# Reading a nanobody interface, one side chain at a time

The target is an RNA-binding protein, or possibly one domain of it, from unclassified Candidatus Bathyarchaeota.

Target sequence: MAELRESLGLDLEEFFGTKPRIELLETRDCEVFLSNGKAVLLRMDDNIVPTLLFDEYLPLLPRVVVDMGAIPHICNGADVMAPGILRVEGEFSKDDLVLVVDERHGRPLAVGRALTDSETVKSAKHGRVVKNLHYVGDKIWKTLKKI

Starting nanobody, numbered sequentially along the chain: QVQLQESGGGLVQAGGSLRLSCAASERRSNFFAVGWFRQGPGKEREFAAAILMLGGIRYYADSVKGRFTISRDNDKNTVYLQMNSLKPDDTAVYYCAANKSFRVDRIYRPDGYKYWGQGTQVTVSS

Structure prediction before any mutation:
Amino acid sequence: MAELRESLGLDLEEFFGTKPRIELLETRDCEVFLSNGKAVLLRMDDNIVPTLLFDEYLPLLPRVVVDMGAIPHICNGADVMAPGILRVEGEFSKDDLVLVVDERHGRPLAVGRALTDSETVKSAKHGRVVKNLHYVGDKIWKTLKKI
Amino acid sequence: QVQLQESGGGLVQAGGSLRLSCAASERRSNFFAVGWFRQGPGKEREFAAAILMLGGIRYYADSVKGRFTISRDNDKNTVYLQMNSLKPDDTAVYYCAANKSFRVDRIYRPDGYKYWGQGTQVTVSS
Repeated sequence: MAELRESLGLDLEEFFGTKPRIELLETRDCEVFLSNGKAVLLRMDDNIVPTLLFDEYLPLLPRVVVDMGAIPHICNGADVMAPGILRVEGEFSKDDLVLVVDERHGRPLAVGRALTDSETVKSAKHGRVVKNLHYVGDKIWKTLKKI
Repeated sequence: QVQLQESGGGLVQAGGSLRLSCAASERRSNFFAVGWFRQGPGKEREFAAAILMLGGIRYYADSVKGRFTISRDNDKNTVYLQMNSLKPDDTAVYYCAANKSFRVDRIYRPDGYKYWGQGTQVTVSS
């Protein structure tokens, strides 16, 4: 972790408050921002996404609950398909972030981007409805677990 | 110094609609949250709606839920409040507010927001 450049247009010290130590980890595919050694944000192109380790933020996201059959696919990077969804908790619009969770324990599996609104997802029978951005077991996840 | 500018207020008959806009003076304002507050005659400033810029999470006061919709356009750095089914009780000065800090426990409260616009008057006639 070399010298960190303040993120493009983000004042991370103000965002996290209380004089956090901010670090930047650059990877080939994204930038990872750490606050006091904890990975909290990913920058993917022009999007900022919470990591699956940002425990304070993840509970704020609306939830897409998937069945047991969907879990292996999501944890292998697949997008969420409508048939794999058991229910939606909370409200969202197209392009909002959602937390994909399992049916048994509500365990976080992925952070995704909604491809349509929550009402449409609730009634959808077919098609891709959430784009998988960051999931348990991806390259970034494995890197973050070692920190 | 970040400045917020509201627009879209005006006079409307009950049952009508208005769309308020809140634009920041800087293109990359990096807000954590943007909210709308309103102050009716002789009343305290009260929460109406807010959106978290990371992820698009939305909050509404019970009095406006189902009638108001907060949204954003990141390309224009603008937050909107679509107000439908307006009632005379919705008459107020509407303020846009923003904060750059991660303070989710204060989303509903005016002291959770550091930056404020000058306000735009919404008047709903019967």

All structures and binding effects here are computed rather than measured, so they may be mistaken.

## CDR1 and CDR2 against the target's loops

The first candidate carries N30->S and I57->P. The binder's N30 hydrogen-bonds to the backbone of target G9 and rests against G9 and L10, while its I57 lies on target Y57, L60 and L61. The result is a large predicted gain, and this candidate becomes the reference, the design that the next substitutions build on.

S30 keeps only the L10 contact, and P57 stays on L60 and L61. Nearby, binder L52 now meets target L60, and binder Y59 hydrogen-bonds to its backbone. Proline restricts backbone motion and may settle CDR2 into this fit, although the two substitutions cannot be judged separately.

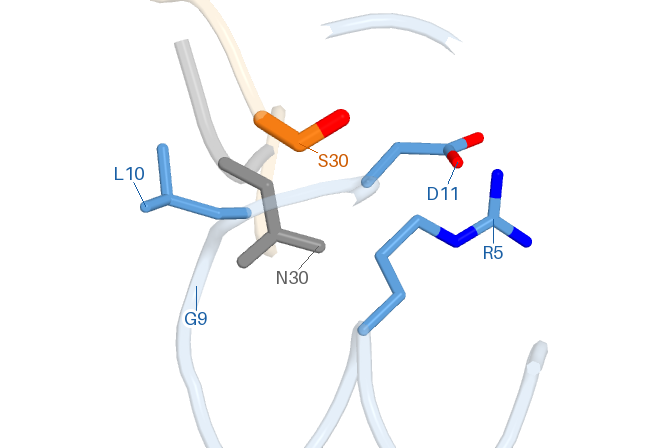
N30->S beside target G9 and L10, with the old side chain gray, the new one orange and target residues blue. Dashes in these pictures mark polar contacts in a single prediction; some don't hold up in repeat predictions, and the text doesn't count them.

## Around target F15 and E14

Next come F32->L and F102->R. The binder's F32 touches target F15 and Y57. Its F102 forms a backbone hydrogen bond with target F15 and lies among F15, F54, E56, Y57 and L60. Computed binding drops sharply, and no reliable bound arrangement emerges. Losing both rings and putting a charge into a largely hydrophobic patch is a plausible cause.

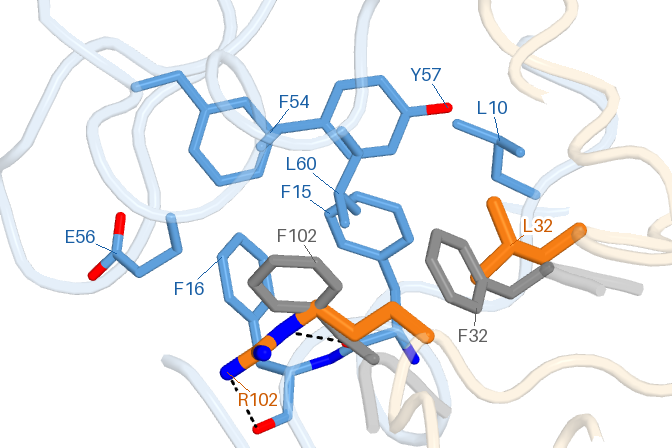
F102->R and F32->L with target F15, F54, Y57 and L60.

Another candidate pairs R28->H with F102->L. Binder R28 only grazes target E6, whereas F102 fills the patch just described. Computed binding stays about level, and the reference stands. H28 finds no lasting partner. L102 keeps the backbone bond and the contacts with target F15, F54 and Y57, giving up E56 and L60, while binder P57 reaches target P62. An aromatic ring therefore seems dispensable at 102 when a suitable hydrophobic group replaces it.

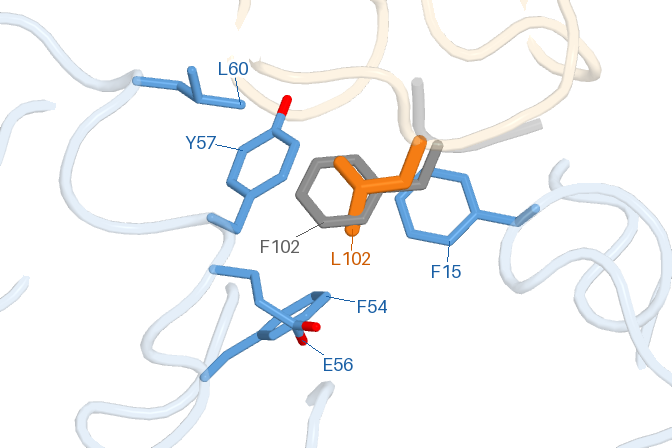
F102->L among target F15, F54, E56, Y57 and L60.

K100->R is tested alone, at a binder lysine that leans on target E14. It brings a predicted loss and is set aside. R100 keeps that contact and adds a salt bridge to E14, so the contacts do not explain the decline. A charge pair must repay the cost of shedding water, and seeing one in a model does not guarantee a benefit.

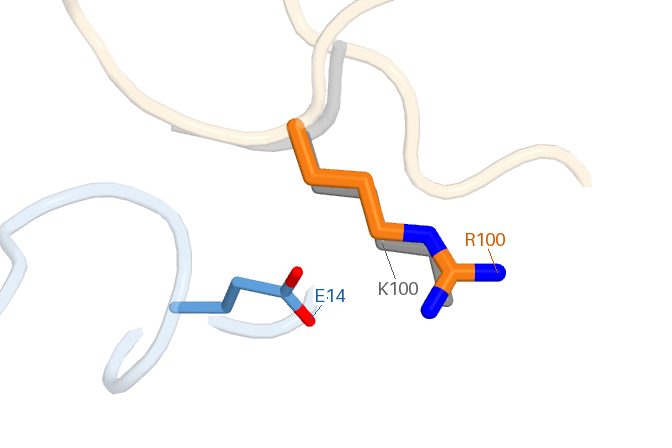
K100->R next to target E14.

L52->F and F102->D replace the binder leucine on target L60 and the ring beside target F15. The predicted loss is large, and the binder cannot be placed with confidence. Aspartate is probably ill suited to a nonpolar patch bordered by the target's acidic E56, though the added bulk at 52 could also contribute.

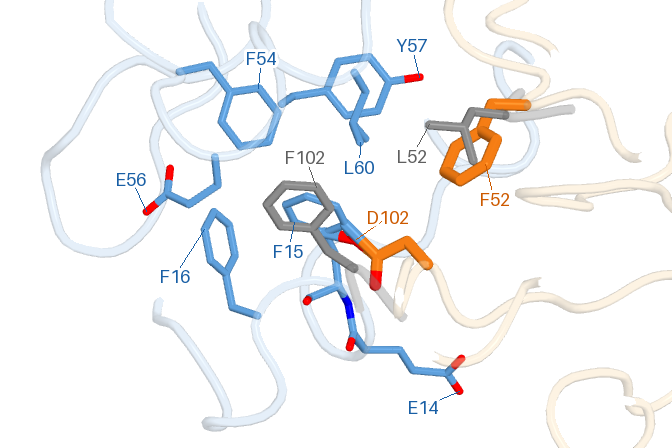
F102->D and L52->F near target F15, E56, Y57 and L60.

## CDR2 along target residues 92 to 97 and L60

The following candidate combines G55->R and R58->D. Binder G55 makes a backbone-to-backbone hydrogen bond with target L97, and R58 lies against target F92 while hydrogen-bonding to S93. Computed binding goes far down, leaving no dependable model of the complex. Arginine may not fit where the backbones meet, and aspartate would bring a negative charge near target E91 and D96.

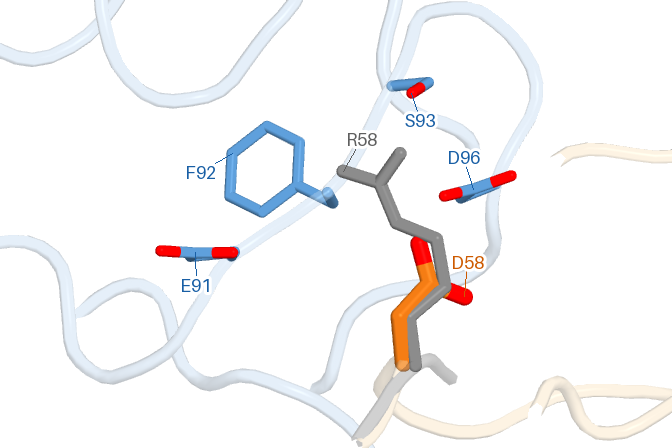
R58->D, overlaid on the reference pose, with target E91, F92, S93 and D96.

With G56->D and Y59->G, the binder changes a glycine that brushes target D96 and the tyrosine bonded to the backbone of target L60. This gives a large predicted loss, with the docking left uncertain. D56 might be repelled by D96, while glycine at 59 removes a whole side chain and may loosen the CDR2 strand. Either could be responsible.

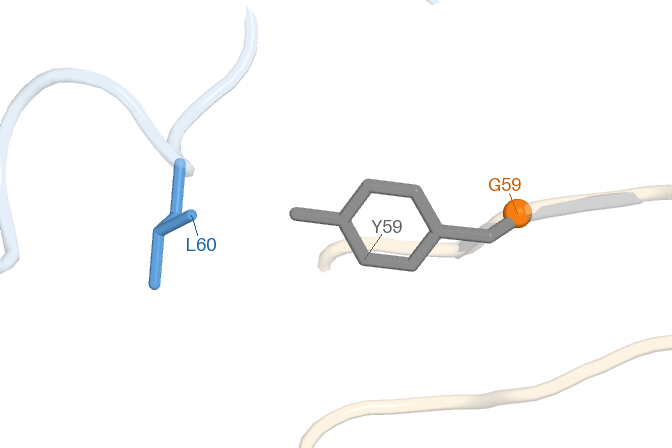
Y59->G, overlaid on the reference pose, beside target L60.

## CDR3 between target E14 and L60

Three substitutions arrive together: K100->R, S101->K and V104->P. Binder K100 rests on target E14, S101 lightly touches E14 and F15, and V104 sits on L60. Computed binding goes up, and all three enter the reference.

R100 again forms its salt bridge, K101 remains a marginal contact, and P104 stays on L60, while binder F32 loses target Y57. Since R100 alone is unfavorable, the benefit presumably needs K101, P104 or both. Proline may stiffen CDR3, and lysine may complement the acidic surface nearby.

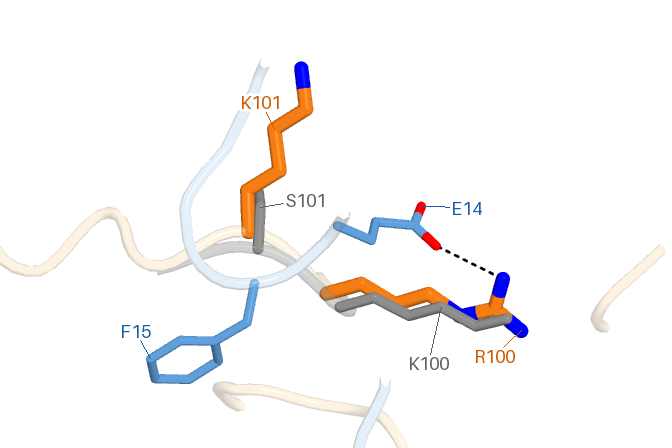
K100->R and S101->K alongside target E14 and F15.

## The hydrophobic surface around target Y57

L52->F now appears with L54->A. Binder L52 touches target L60, and L54 nestles against target I48, P50 and Y57, with its backbone hydrogen-bonded to Y57. A large predicted loss follows, and no convincing complex is found. Alanine probably leaves the space around L54 unfilled. However, F52 is present in both this and an earlier poor candidate, so it remains a suspect too.

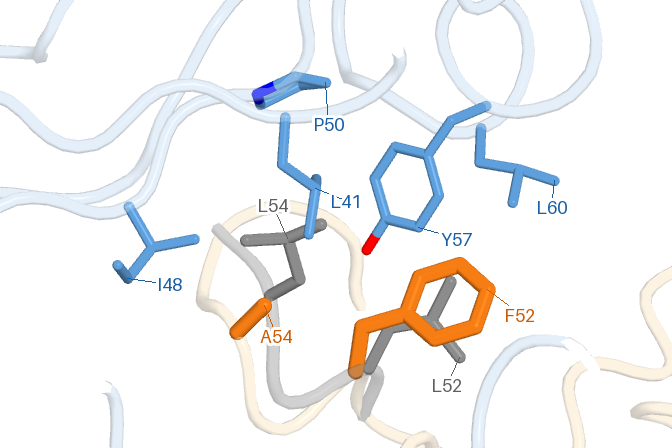
L54->A and L52->F, overlaid on the reference pose, with target I48, P50, Y57 and L60.

The next pair is K101->F and F102->M. Binder K101 skims target E14 and F15, while F102 occupies its usual patch from F15 to L60. Computed binding falls steeply. The binder shifts: F101 presses on E14 and F15, F32 regains target Y57, and M102 retains only its backbone bond. The new ring may pull the loop out of place, or flexible methionine may fill the patch less well than phenylalanine or leucine.

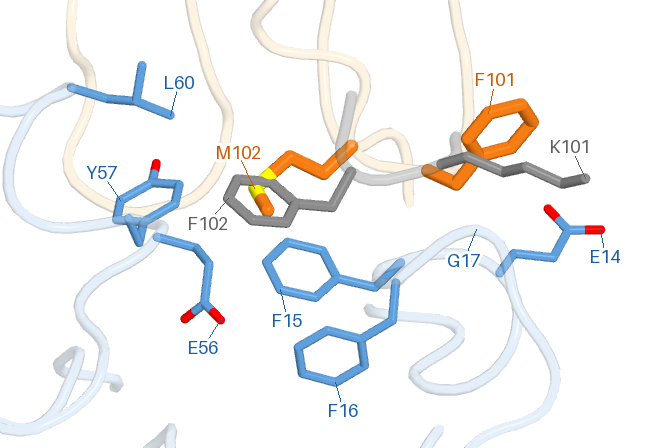
F102->M and K101->F near target E14, F15, Y57 and L60.

R28->D, F32->L and F102->A are then applied together. Binder R28 has faint contact with target R5 and E6, F32 lies on F15 and L60, and F102 is as before. The outcome is a large predicted loss with no trustworthy placement. Shrinking both rings likely strips away much of the hydrophobic contact around target F15, although the share of each substitution is unknown.

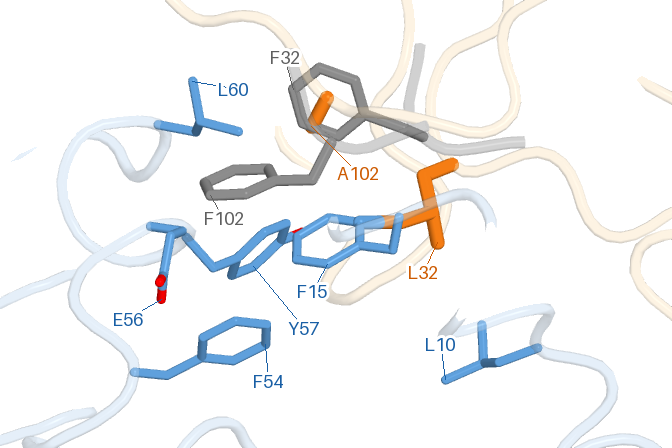
F102->A and F32->L facing target F15, F54, Y57 and L60.

## The CDR1 edge

R28->I alone replaces the binder arginine that just reaches target R5 and E6. Here there is a predicted gain, and I28 joins the reference. The isoleucine has no steady contact with the target, yet binder S30 gains a backbone-to-backbone hydrogen bond with target G9, and F32 returns to target Y57. The effect is probably indirect, perhaps through the shape of CDR1.

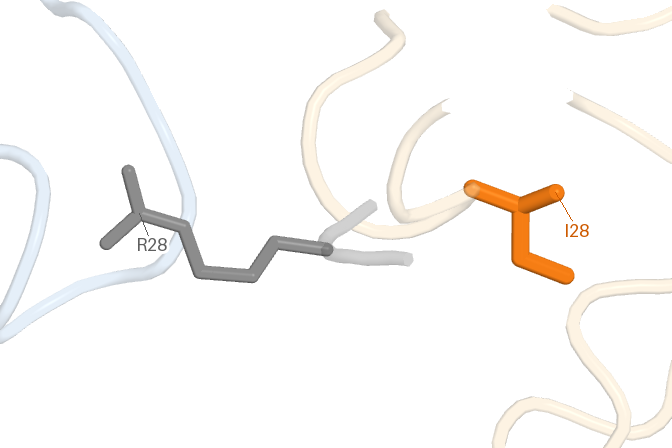
R28->I, with the previous binder overlaid on the new pose and no target residue near enough to draw.

## The CDR2 turn and its neighbors

G56->A is coupled with P57->I, which restores the starting residue. Binder G56 hardly touches target D96, and P57 covers target L60, L61 and P62. Computed binding goes down. A56 now leans on D96, and I57 adds target Y57 to the proline's contacts, so more contact is not necessarily better. The turn may prefer glycine's freedom, proline's rigidity or both.

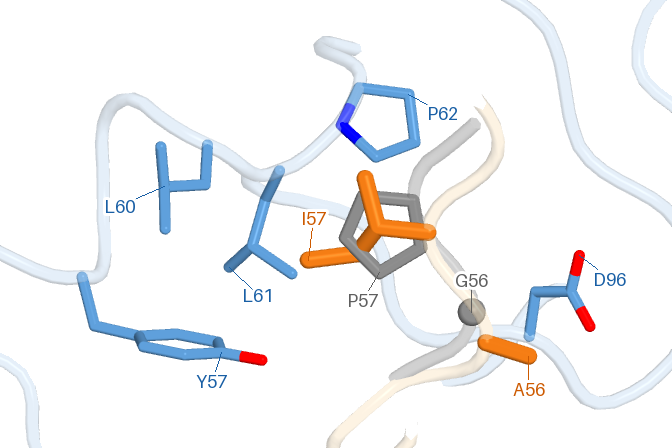
P57->I and G56->A with target Y57, L60, L61, P62 and D96.

In the candidate with R58->Y and Y59->F, the old binder arginine has a hydrogen bond to target S93 and a salt bridge to D96, and the old tyrosine bonds to the backbone of target L60. There is little predicted change, so the reference is kept.

Y58 gives up the salt bridge but lies against target E91 and F92, hydrogen-bonding to S93 and the F92 backbone. F59, lacking the hydroxyl, only grazes L60, and binder P57 loses target P62. Gains and losses may cancel, or these polar contacts may matter little.

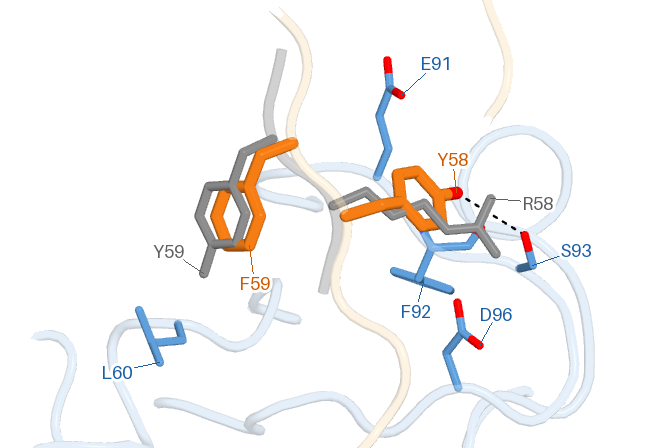
R58->Y and Y59->F beside target L60, E91, F92, S93 and D96.

G56->L puts a branched side chain on the binder glycine that skirts target D96. Computed binding goes down by a wide margin. The binder moves, and L56 takes up contact with target P62 as P57 loses it. Every candidate with aspartate, alanine or leucine at 56 is predicted to bind less well, which suggests that the turn needs glycine's small size or unusual backbone angles.

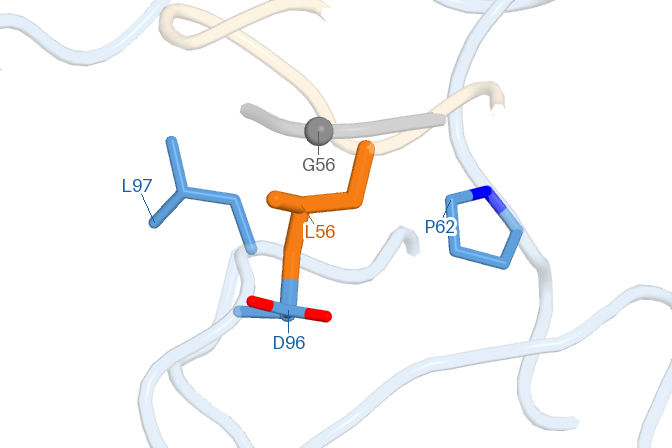
G56->L near target P62, D96 and L97.

G55->A adds just a methyl group to the binder residue whose backbone bonds to target L97. The predicted loss is large. A55 keeps the hydrogen bond and touches L97 as well, but neighboring L54 loses target P50. Even this small addition seems to disturb the seating of L54, a reading consistent with the earlier loss involving arginine at 55.

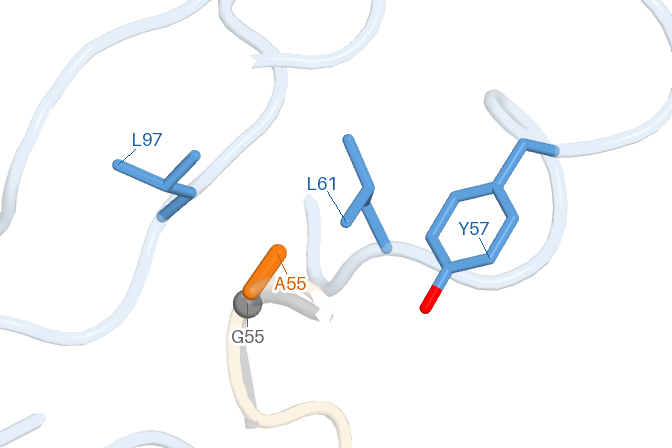
G55->A among target Y57, L61 and L97.

## The whole interface

The best design overall is the reference established by R28->I, which also carries N30->S, I57->P, K100->R, S101->K and V104->P. It shows a large predicted gain over the start, and its interface is modelled with confidence.

Final sequence: QVQLQESGGGLVQAGGSLRLSCAASERISSFFAVGWFRQGPGKEREFAAAILMLGGPRYYADSVKGRFTISRDNDKNTVYLQMNSLKPDDTAVYYCAANRKFRPDRIYRPDGYKYWGQGTQVTVSS

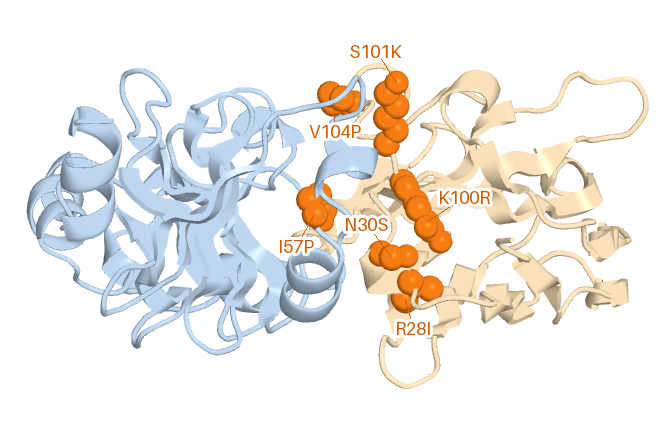
The final complex, with the target pale blue, the binder pale orange and side chains that differ from the start shown as orange spheres.

The predictions favor a binder that covers the hydrophobic surface around target F15, Y57 and L60. Binder position 102 suits phenylalanine, with leucine apparently tolerated, and F32 lies alongside it. L54 fits against target L41, I48, P50 and Y57, while L52, P57 and P104 gather around L60. The support for F32, L52, L54 and both prolines comes only from combined substitutions.

The clearest predicted preference is for glycine at binder positions 55 and 56, where CDR2 approaches target L97 and D96. At the rim, isoleucine is favored over arginine at 28, with S30 bonding to the backbone of target G9. R100 pairs with target E14 but is favored only in company with K101 and P104. Positions 58 and 59 accept either arginine and tyrosine or tyrosine and phenylalanine.

The predictions argue against side chains on the two glycines and, less directly, against charged or tiny residues at 102, methionine there beside phenylalanine at 101, a trimmed L54, and acidic groups facing target D96. They also caution against choosing a substitution simply because it adds a contact, since preserving the shape of the loops appears to matter more.